# Minibinder substitutions against a bacterial formyl transferase

The target is a bacterial formyl transferase.

Target sequence: MTDWQQPSDGRLNVFVHELDKADETPIIKATAEVLDRHGCVVVDDESAADVAVAPLLTRKLPSQRLYAPALGTLIFHPSLLPRHRGPDAIRWAYRLKEPYTGATWFWADEKFDAGDICEMEVLDIRDGERPREFYERAVLPSAIRMLGWILTDLANGVVRRRPQNEEAATYESAIPRST

Starting binder: MNISIRLSGFAKDDDLFPIVEKAIMEFIELVKNNKDEEKDFEILKKFLEEFAEENGLSESQKEALEEILENFV

Predicted complex (target, then binder):
């Protein structure tokens, strides 16, 4: 049993990283929508939050911010962690011609992409499917489906934290953009 | 047929997550070079069924594994 207690009003307070980018960022917009469907209260202060979520984080956060929410911060990573830690995980799955990859919500800590797993899903890449099509068909829906499961668990007092297997970890550097 | 397999949903009720995760990772390595959606699904199903038998899983745990397989998009 975790030491965390549900809010007294029965509603989760959630901080959404980069929520101001929702209009141009489908996964952030969809995150806000699933929170609304689950009756969550979106707060503008991490220290007031039960949990923070970062569906598409564009920069490293200071440790103080990571741990300001009562439960911590969930980050979405489009790989089957610990595989493909680091940038361009979808593009690396494509470059390596992997027919199966995955998606993960994990608890942020001071290491990149190495915190405890909260939810994880295996996803297939279809023959002939371009990375953008794969993202729209599988990755984005998976992120939102898993977040829904996480929110349901939290409402029932269940917090999932599973250590990653460090021996299985892989890291690939960012793929240079050609113009 | 798409494969979307929730790894953590089953482990909530007992400590099966690390074991199921290992089984799925081994499956992915087995099929990584030669994807065949219909055969891969049947291979995964057989692999998880053999896993359930080898580890003495209850009927409710076996049903939870089957529900994981049924969560395809």
């Amino acid at each position: 049993m975790t030491d965390w207690q549900q809010p007294s009003d029965g509603r989760l307070n959630v901080f959404v990283h980069e929520l101001d980018k929702a209009d141009e960022t489908p996964i952030i917009k969809a995150t806000a929508e699933v929170l609304d469907r689950h009756g969550c209260v979106v707060v503008d202060d991490e220290s007031a939050a039960d949990v923070a979520v970062a569906p598409l984080l564009t920069r490293k956060l200071p440790s103080q911010r990571l741990y300001a929410p009562a439960l911590g911060t969930l980050i979405f990573h489009p790989s089957l962690l610990p595989r493909h830690r680091g940038p361009d995980a979808i593009r690396w799955a494509y470059r390596l011609k992997e027919p199966y990859t995955g998606a993960t919500w994990f608890w942020a800590d001071e290491k990149f992409d190495a915190g405890d797993i909260c939810e994880m899903e295996v996803l297939d890449i279809r023959d002939g499917e371009r990375p953008r099509e794969f993202y729209e068909r599988a990755v984005l829906p998976s992120a939102i489906r898993m977040l829904g499961w996480i929110l349901t668990d939290l409402a029932n007092g269940v917090v999932r934290r599973r250590p990653q297997n460090e021996e299985a970890a892989t890291y690939e550097s960012a793929i240079p953009r050609s113009t | 047929m798409n494969i979307s397999i929730r790894l953590s949903g089953f482990a909530k009720d007992d400590d099966l997550f690390p074991i199921v995760e290992k089984a799925i990772m081994e499956f992915i390595e087995l099929v990584k070079n030669n994807k065949d959606e219909e055969k891969d699904f049947e291979i995964l199903k057989k692999f998880l069924e053999e896993f359930a038998e080898e580890n003495g899983l209850s009927e409710s745990q076996k049903e939870a594994l089957e529900e994981i397989l049924e969560n395809f998009v």

All structures and binding changes here are computed predictions, not measurements.

## Round 1: N2T, R6A

With N2T and R6A, the binder is predicted to be far looser than the starting design, which remains the incumbent. Binder N2 hydrogen-bonds to target R126 and R137, while strand residue R6 forms a salt bridge with target E119 and lies against W149. The variant has no reliable placement. Alanine removes both charge and reach, a plausible cost that cannot be separated from that of N2T.

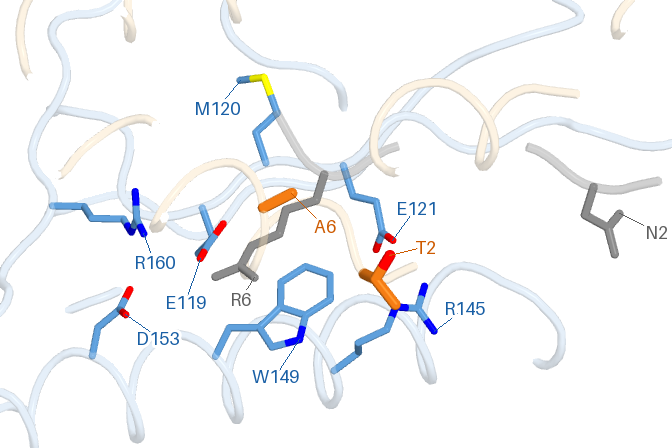
R6A and N2T, overlaid on the earlier pose near target E119, W149 and R160, with old side chains gray, new ones orange and target residues blue. Each close-up shows one of several predicted models, with close polar atoms joined by dashes; only those that persist from model to model count as bonds in the text.

## Round 2: E21V, M25S

Predicted affinity improves with E21V and M25S, and this variant becomes the incumbent. In the binder's first helix, E21 only grazes target L81, I117 and M120, whereas valine settles against M120. Binder M25 rests on target L80; serine instead hydrogen-bonds to target R83 through both backbone and side chain. Elsewhere, binder I24 gains target L80 and binder R6 pairs with target D153, though some other packing is lost. Both new residues seem suited to their neighbours, one nonpolar and one polar, but neither is tested alone.

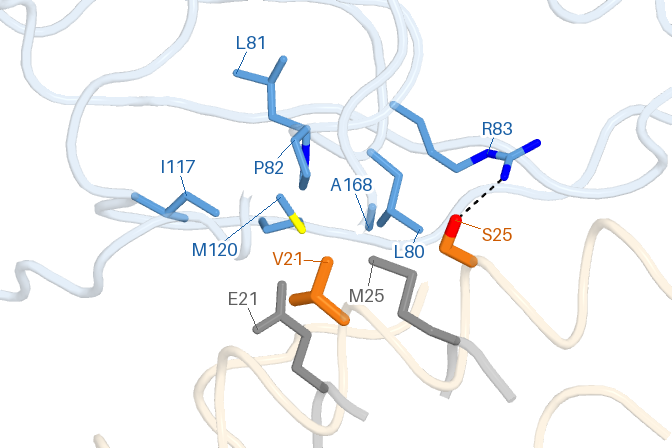
M25S and E21V beside target L80, R83, I117 and M120.

## Round 3: I28W

The I28W variant is predicted to bind much more weakly than the incumbent and is dropped. Binder I28, in the first helix, fits against target R83, E98 and Y100. Tryptophan contacts P99 and Y100 instead, while binder S25 loses its backbone hydrogen bond to target R83 and binder I24 leaves target V122. The large ring probably unsettles the helix's fit.

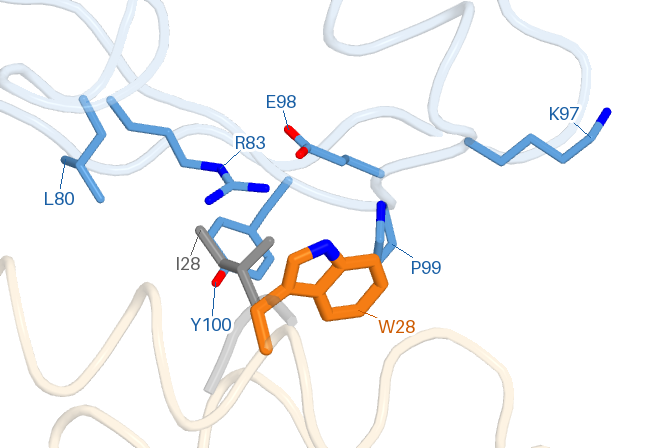
I28W among target R83, E98, P99 and Y100.

## Round 4: I28P

I28P renders the binder far less potent in predicted binding, so isoleucine stays. No dependable pose shows what becomes of its contacts with target R83, E98 and Y100. Proline lacks the backbone NH needed for helical hydrogen bonding and may distort this part of the binder.

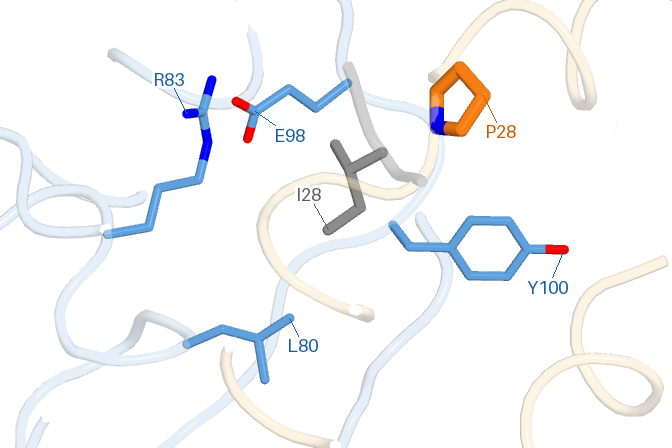
I28P near target L80, R83, E98 and Y100.

## Round 5: L7V, F17H, K22R

L7V, F17H and K22R give a large predicted affinity loss, and the incumbent stands. Binder loop residue L7 makes a backbone hydrogen bond with target M120 and nestles against M120 and V122. On the first helix, binder F17 contacts target I117 and R162, and binder K22 pairs with target E167. The variant cannot be placed with confidence. Since arginine preserves the charge, the shorter valine and more polar histidine are likelier causes, though neither is isolated.

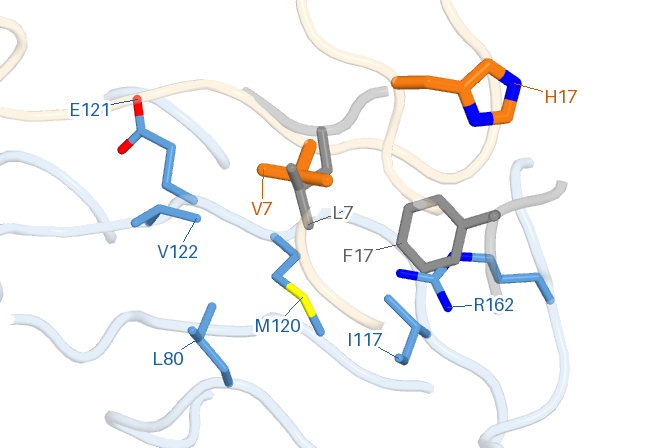
L7V and F17H with target I117, M120, V122 and R162.

## Round 6: S8H

In the S8H variant, the binder's modelled hold is weaker, and the incumbent is kept. Binder loop residue S8 hydrogen-bonds to target E119 and R162 and touches R160. Histidine lies against all three but hydrogen-bonds only to E119. The added packing apparently fails to repay the lost bond to R162.

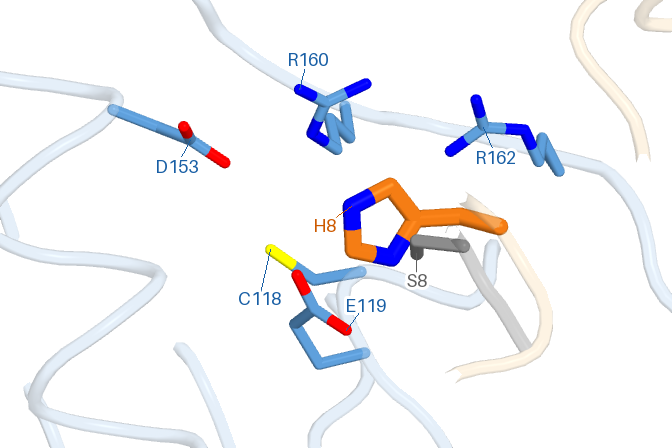
S8H beside target E119, R160 and R162.

## Round 7: I5F, R6E, K22R

With I5F, R6E and K22R, binding is expected to be far looser than the incumbent's, and none is retained. Binder I5 pairs backbone to backbone with target V122. Binder R6 forms salt bridges with target E119 and D153, as binder K22 does with target E167. The variant's pose is uncertain. R6E would face two acidic partners with another negative charge, a likely penalty, although the other substitutions may contribute.

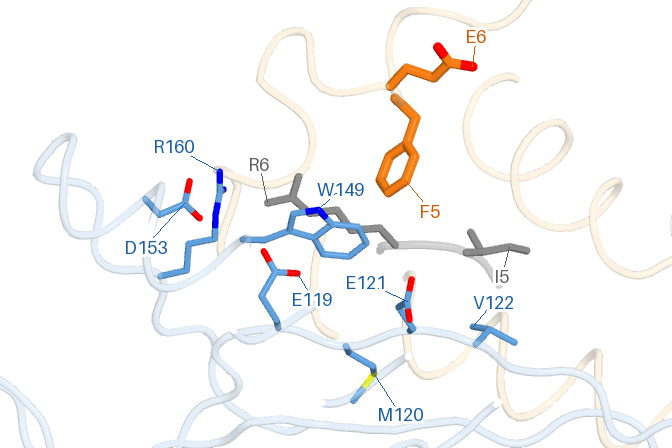
R6E and I5F, overlaid on the earlier pose near target E119, V122, W149 and D153.

## Round 8: L7E, F17L, P18H

Predicted affinity declines sharply with L7E, F17L and P18H, leaving the incumbent in place. No trustworthy pose emerges, so only the old contacts offer clues. L7E brings a charge to nonpolar target M120 and V122, and F17L removes the ring lying on target I117 and R162. Binder P18 merely brushes target P163 and N165, making its role harder to judge.

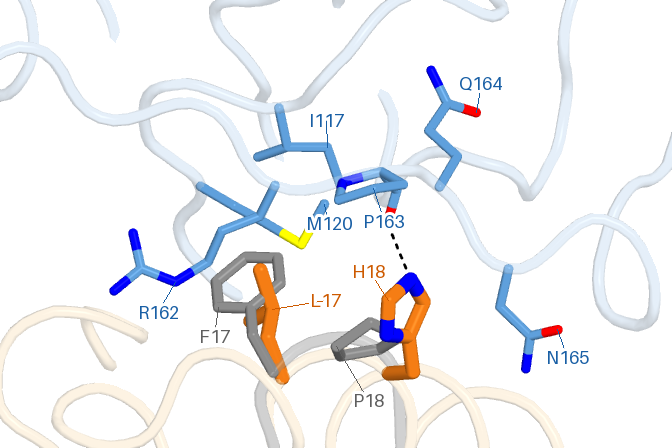
F17L and P18H near target I117, R162, P163 and N165.

## Round 9: I3G

The I3G variant is predicted to bind more strongly and becomes the incumbent. In the binder's N-terminal loop, I3 contacts target D124 through packing and backbone hydrogen bonds. Glycine only skims target V122, L123 and D124. Binder S8 and V31 also lose packing with target R160 and Y100, respectively. The contacts do not explain the gain; glycine's flexibility might relieve strain beside the strand.

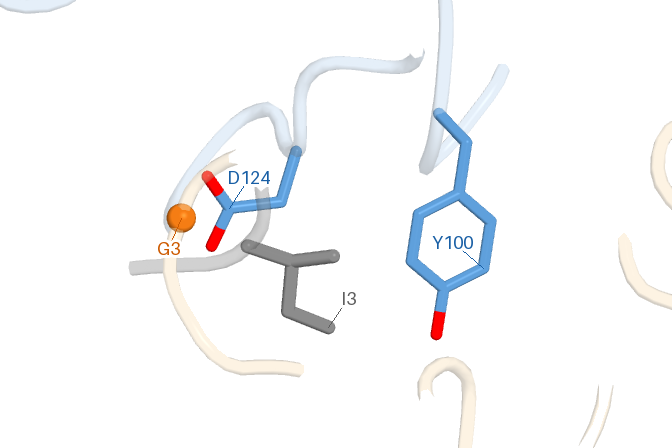
I3G beside target Y100 and D124.

## Round 10: K22N, S25W

K22N and S25W make the binder less potent in modelled binding, and both are discarded. K22N trades a salt bridge with target E167 for a hydrogen bond and packing with N165. S25W lies on target L80 and R83 but forfeits serine's hydrogen bonds to R83, which also loses contact with binder I28. Either sacrifice of polar pairing could account for the decline.

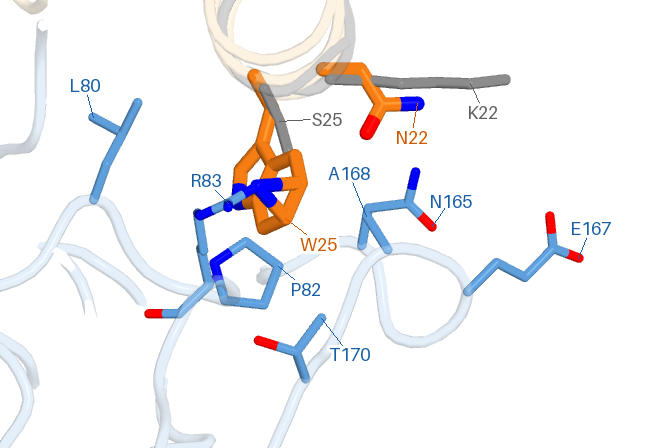
S25W and K22N with target L80, R83, N165 and E167.

## Round 11: N2D, G3V, S4I

N2D, G3V and S4I produce a large loss of predicted affinity, so the incumbent is unchanged. Binder N2 has no stable partner at this stage, whereas aspartate forms salt bridges with target R126 and R137. G3V restores backbone bonding to target D124 and adds packing there and at Y100. On the strand, S4I replaces a hydrogen bond to target R145 with packing against L123 and R145. That lost bond, or binder I28's separation from target R83 and E98, may outweigh the new contacts.

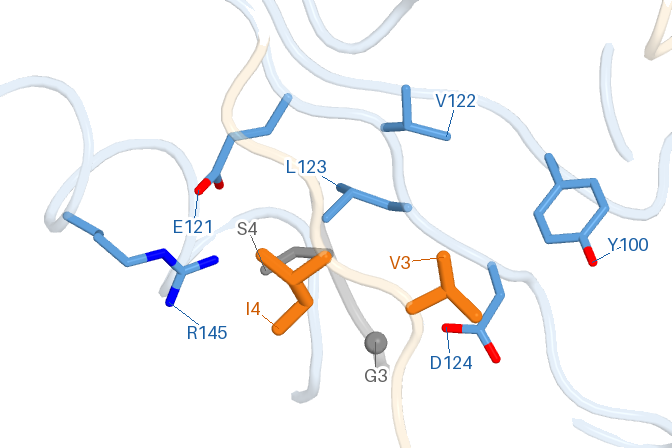
S4I and G3V near target Y100, L123, D124 and R145.

## Round 12: G3V

With G3V alone, the binder's computed hold is weaker, and glycine stays. Both residues make only glancing contact with target V122, L123 and D124, and binder V31 actually gains target P99 and Y100, so contacts offer no explanation. Glycine now outperforms both isoleucine and valine, suggesting that β-branched residues suit this loop poorly. The steeper fall in round 11 points to an added cost from N2D, S4I or both.

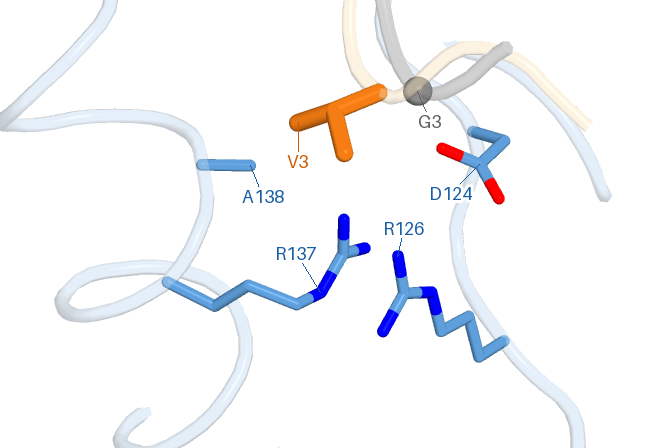
G3V with target D124, R126 and R137.

## Round 13: S8N, P18E, E29D

With S8N, P18E and E29D, the binder is predicted to be tighter and takes over as incumbent. Binder N8 keeps serine's hydrogen bonds to target E119 and R162, adds one to the C118 backbone and leans on E119. P18E turns a marginal contact with target N165 into packing. E29D preserves a salt bridge to target R83 and remains near the like-charged E98. The backbone of binder A11 gains a bond to target R162, while binder V21 loses its packing with target M120. Asparagine's wider hydrogen bonding plausibly helps, but the gain belongs to the set.

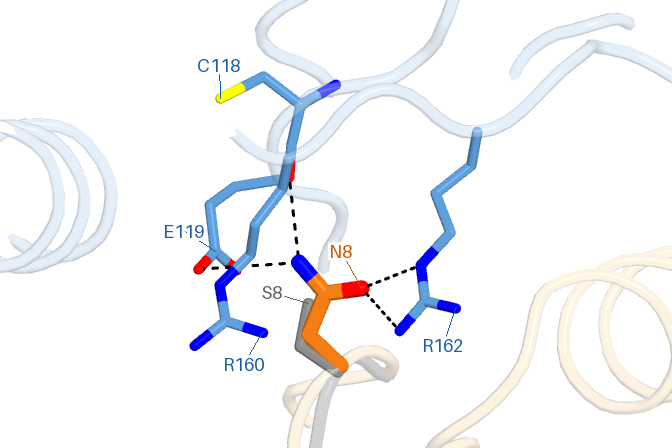
S8N among target C118, E119, R160 and R162.

## Round 14: G3V, S4I, N33G

Predicted affinity falls steeply with G3V, S4I and N33G, and the incumbent holds. Binder position 3 stays at the fringe, and S4I again gives up the hydrogen bond to target R145, now resting on E121 and L123. N33G gives a barely engaged loop a backbone bond to target K97, but binder M1 loses target Y100, V122 and L123. Both variants containing S4I fare badly, although both also carry the unfavourable G3V.

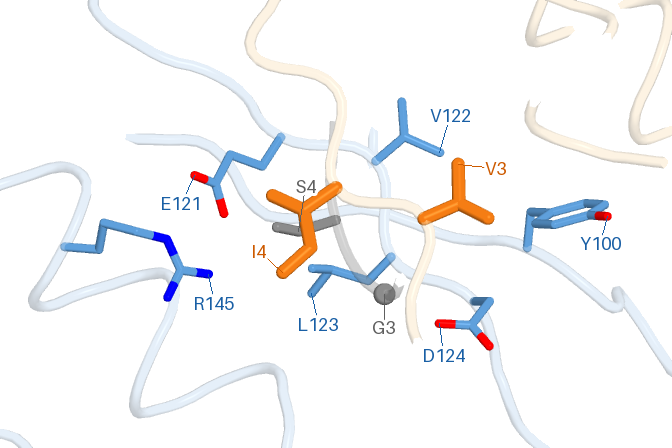
S4I and G3V beside target Y100, E121, L123 and R145.

## Round 15: R6Y, F72W

The variant with R6Y and F72W is predicted to bind much more weakly than the incumbent and is set aside. Binder Y6 still contacts target W149, but a hydrogen bond and packing replace the salt bridge to E119. In the third helix, F72W keeps contact with target Y100 and V122 yet loses its backbone hydrogen bond to Y100. Binder M1 also leaves target V122 and L123. Lost charge, added bulk or both may be responsible.

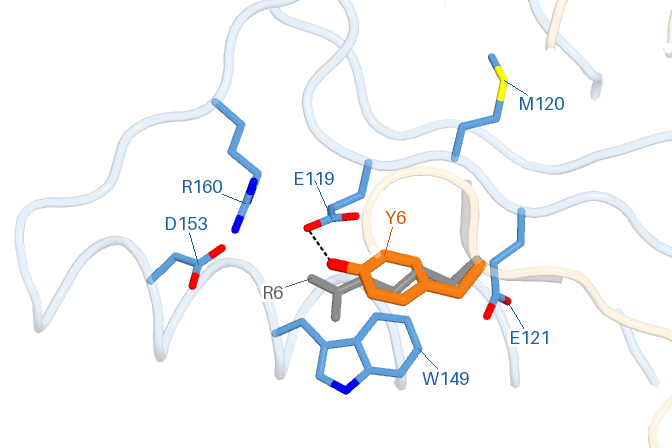
R6Y near target E119, W149, D153 and R160.

## The resulting design

The best design is that of round 13, carrying I3G, S8N, P18E, E21V, M25S and E29D. Its interface is confidently modelled, and its predicted binding is far stronger than the starting design's.

Final binder: MNGSIRLNGFAKDDDLFEIVVKAISEFIDLVKNNKDEEKDFEILKKFLEEFAEENGLSESQKEALEEILENFV

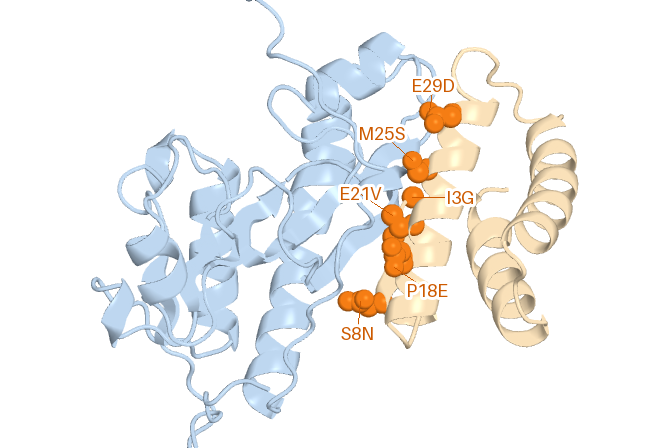
The whole final complex, with the target pale blue, the binder pale orange and side chains that differ from the start as orange spheres.

## What this target wants from a binder

The predictions favor backbone pairing of binder I5 and L7 with target V122 and M120, surrounded by nonpolar side chains. Binder L7 and F17 cover the patch formed by target I117, M120 and V122, binder I24 meets target L80 and V122, and binder M1, I28 and F72 gather on target Y100.

Around this core, they favor matched polar partners: serine at binder position 4 for target R145, arginine at 6 for target E119, asparagine at 8 for target C118, E119 and R162, and serine at 25 with an acidic residue at 29 for target R83.

Single substitutions argue for glycine over isoleucine or valine at binder position 3, against histidine at 8, and against tryptophan or proline at 28. Every variant replacing binder S4, R6, L7 or F17 is predicted to bind far more weakly, so these look worth keeping, though none is changed alone. Above all, the predictions discourage trading a hydrogen bond or salt bridge for extra packing.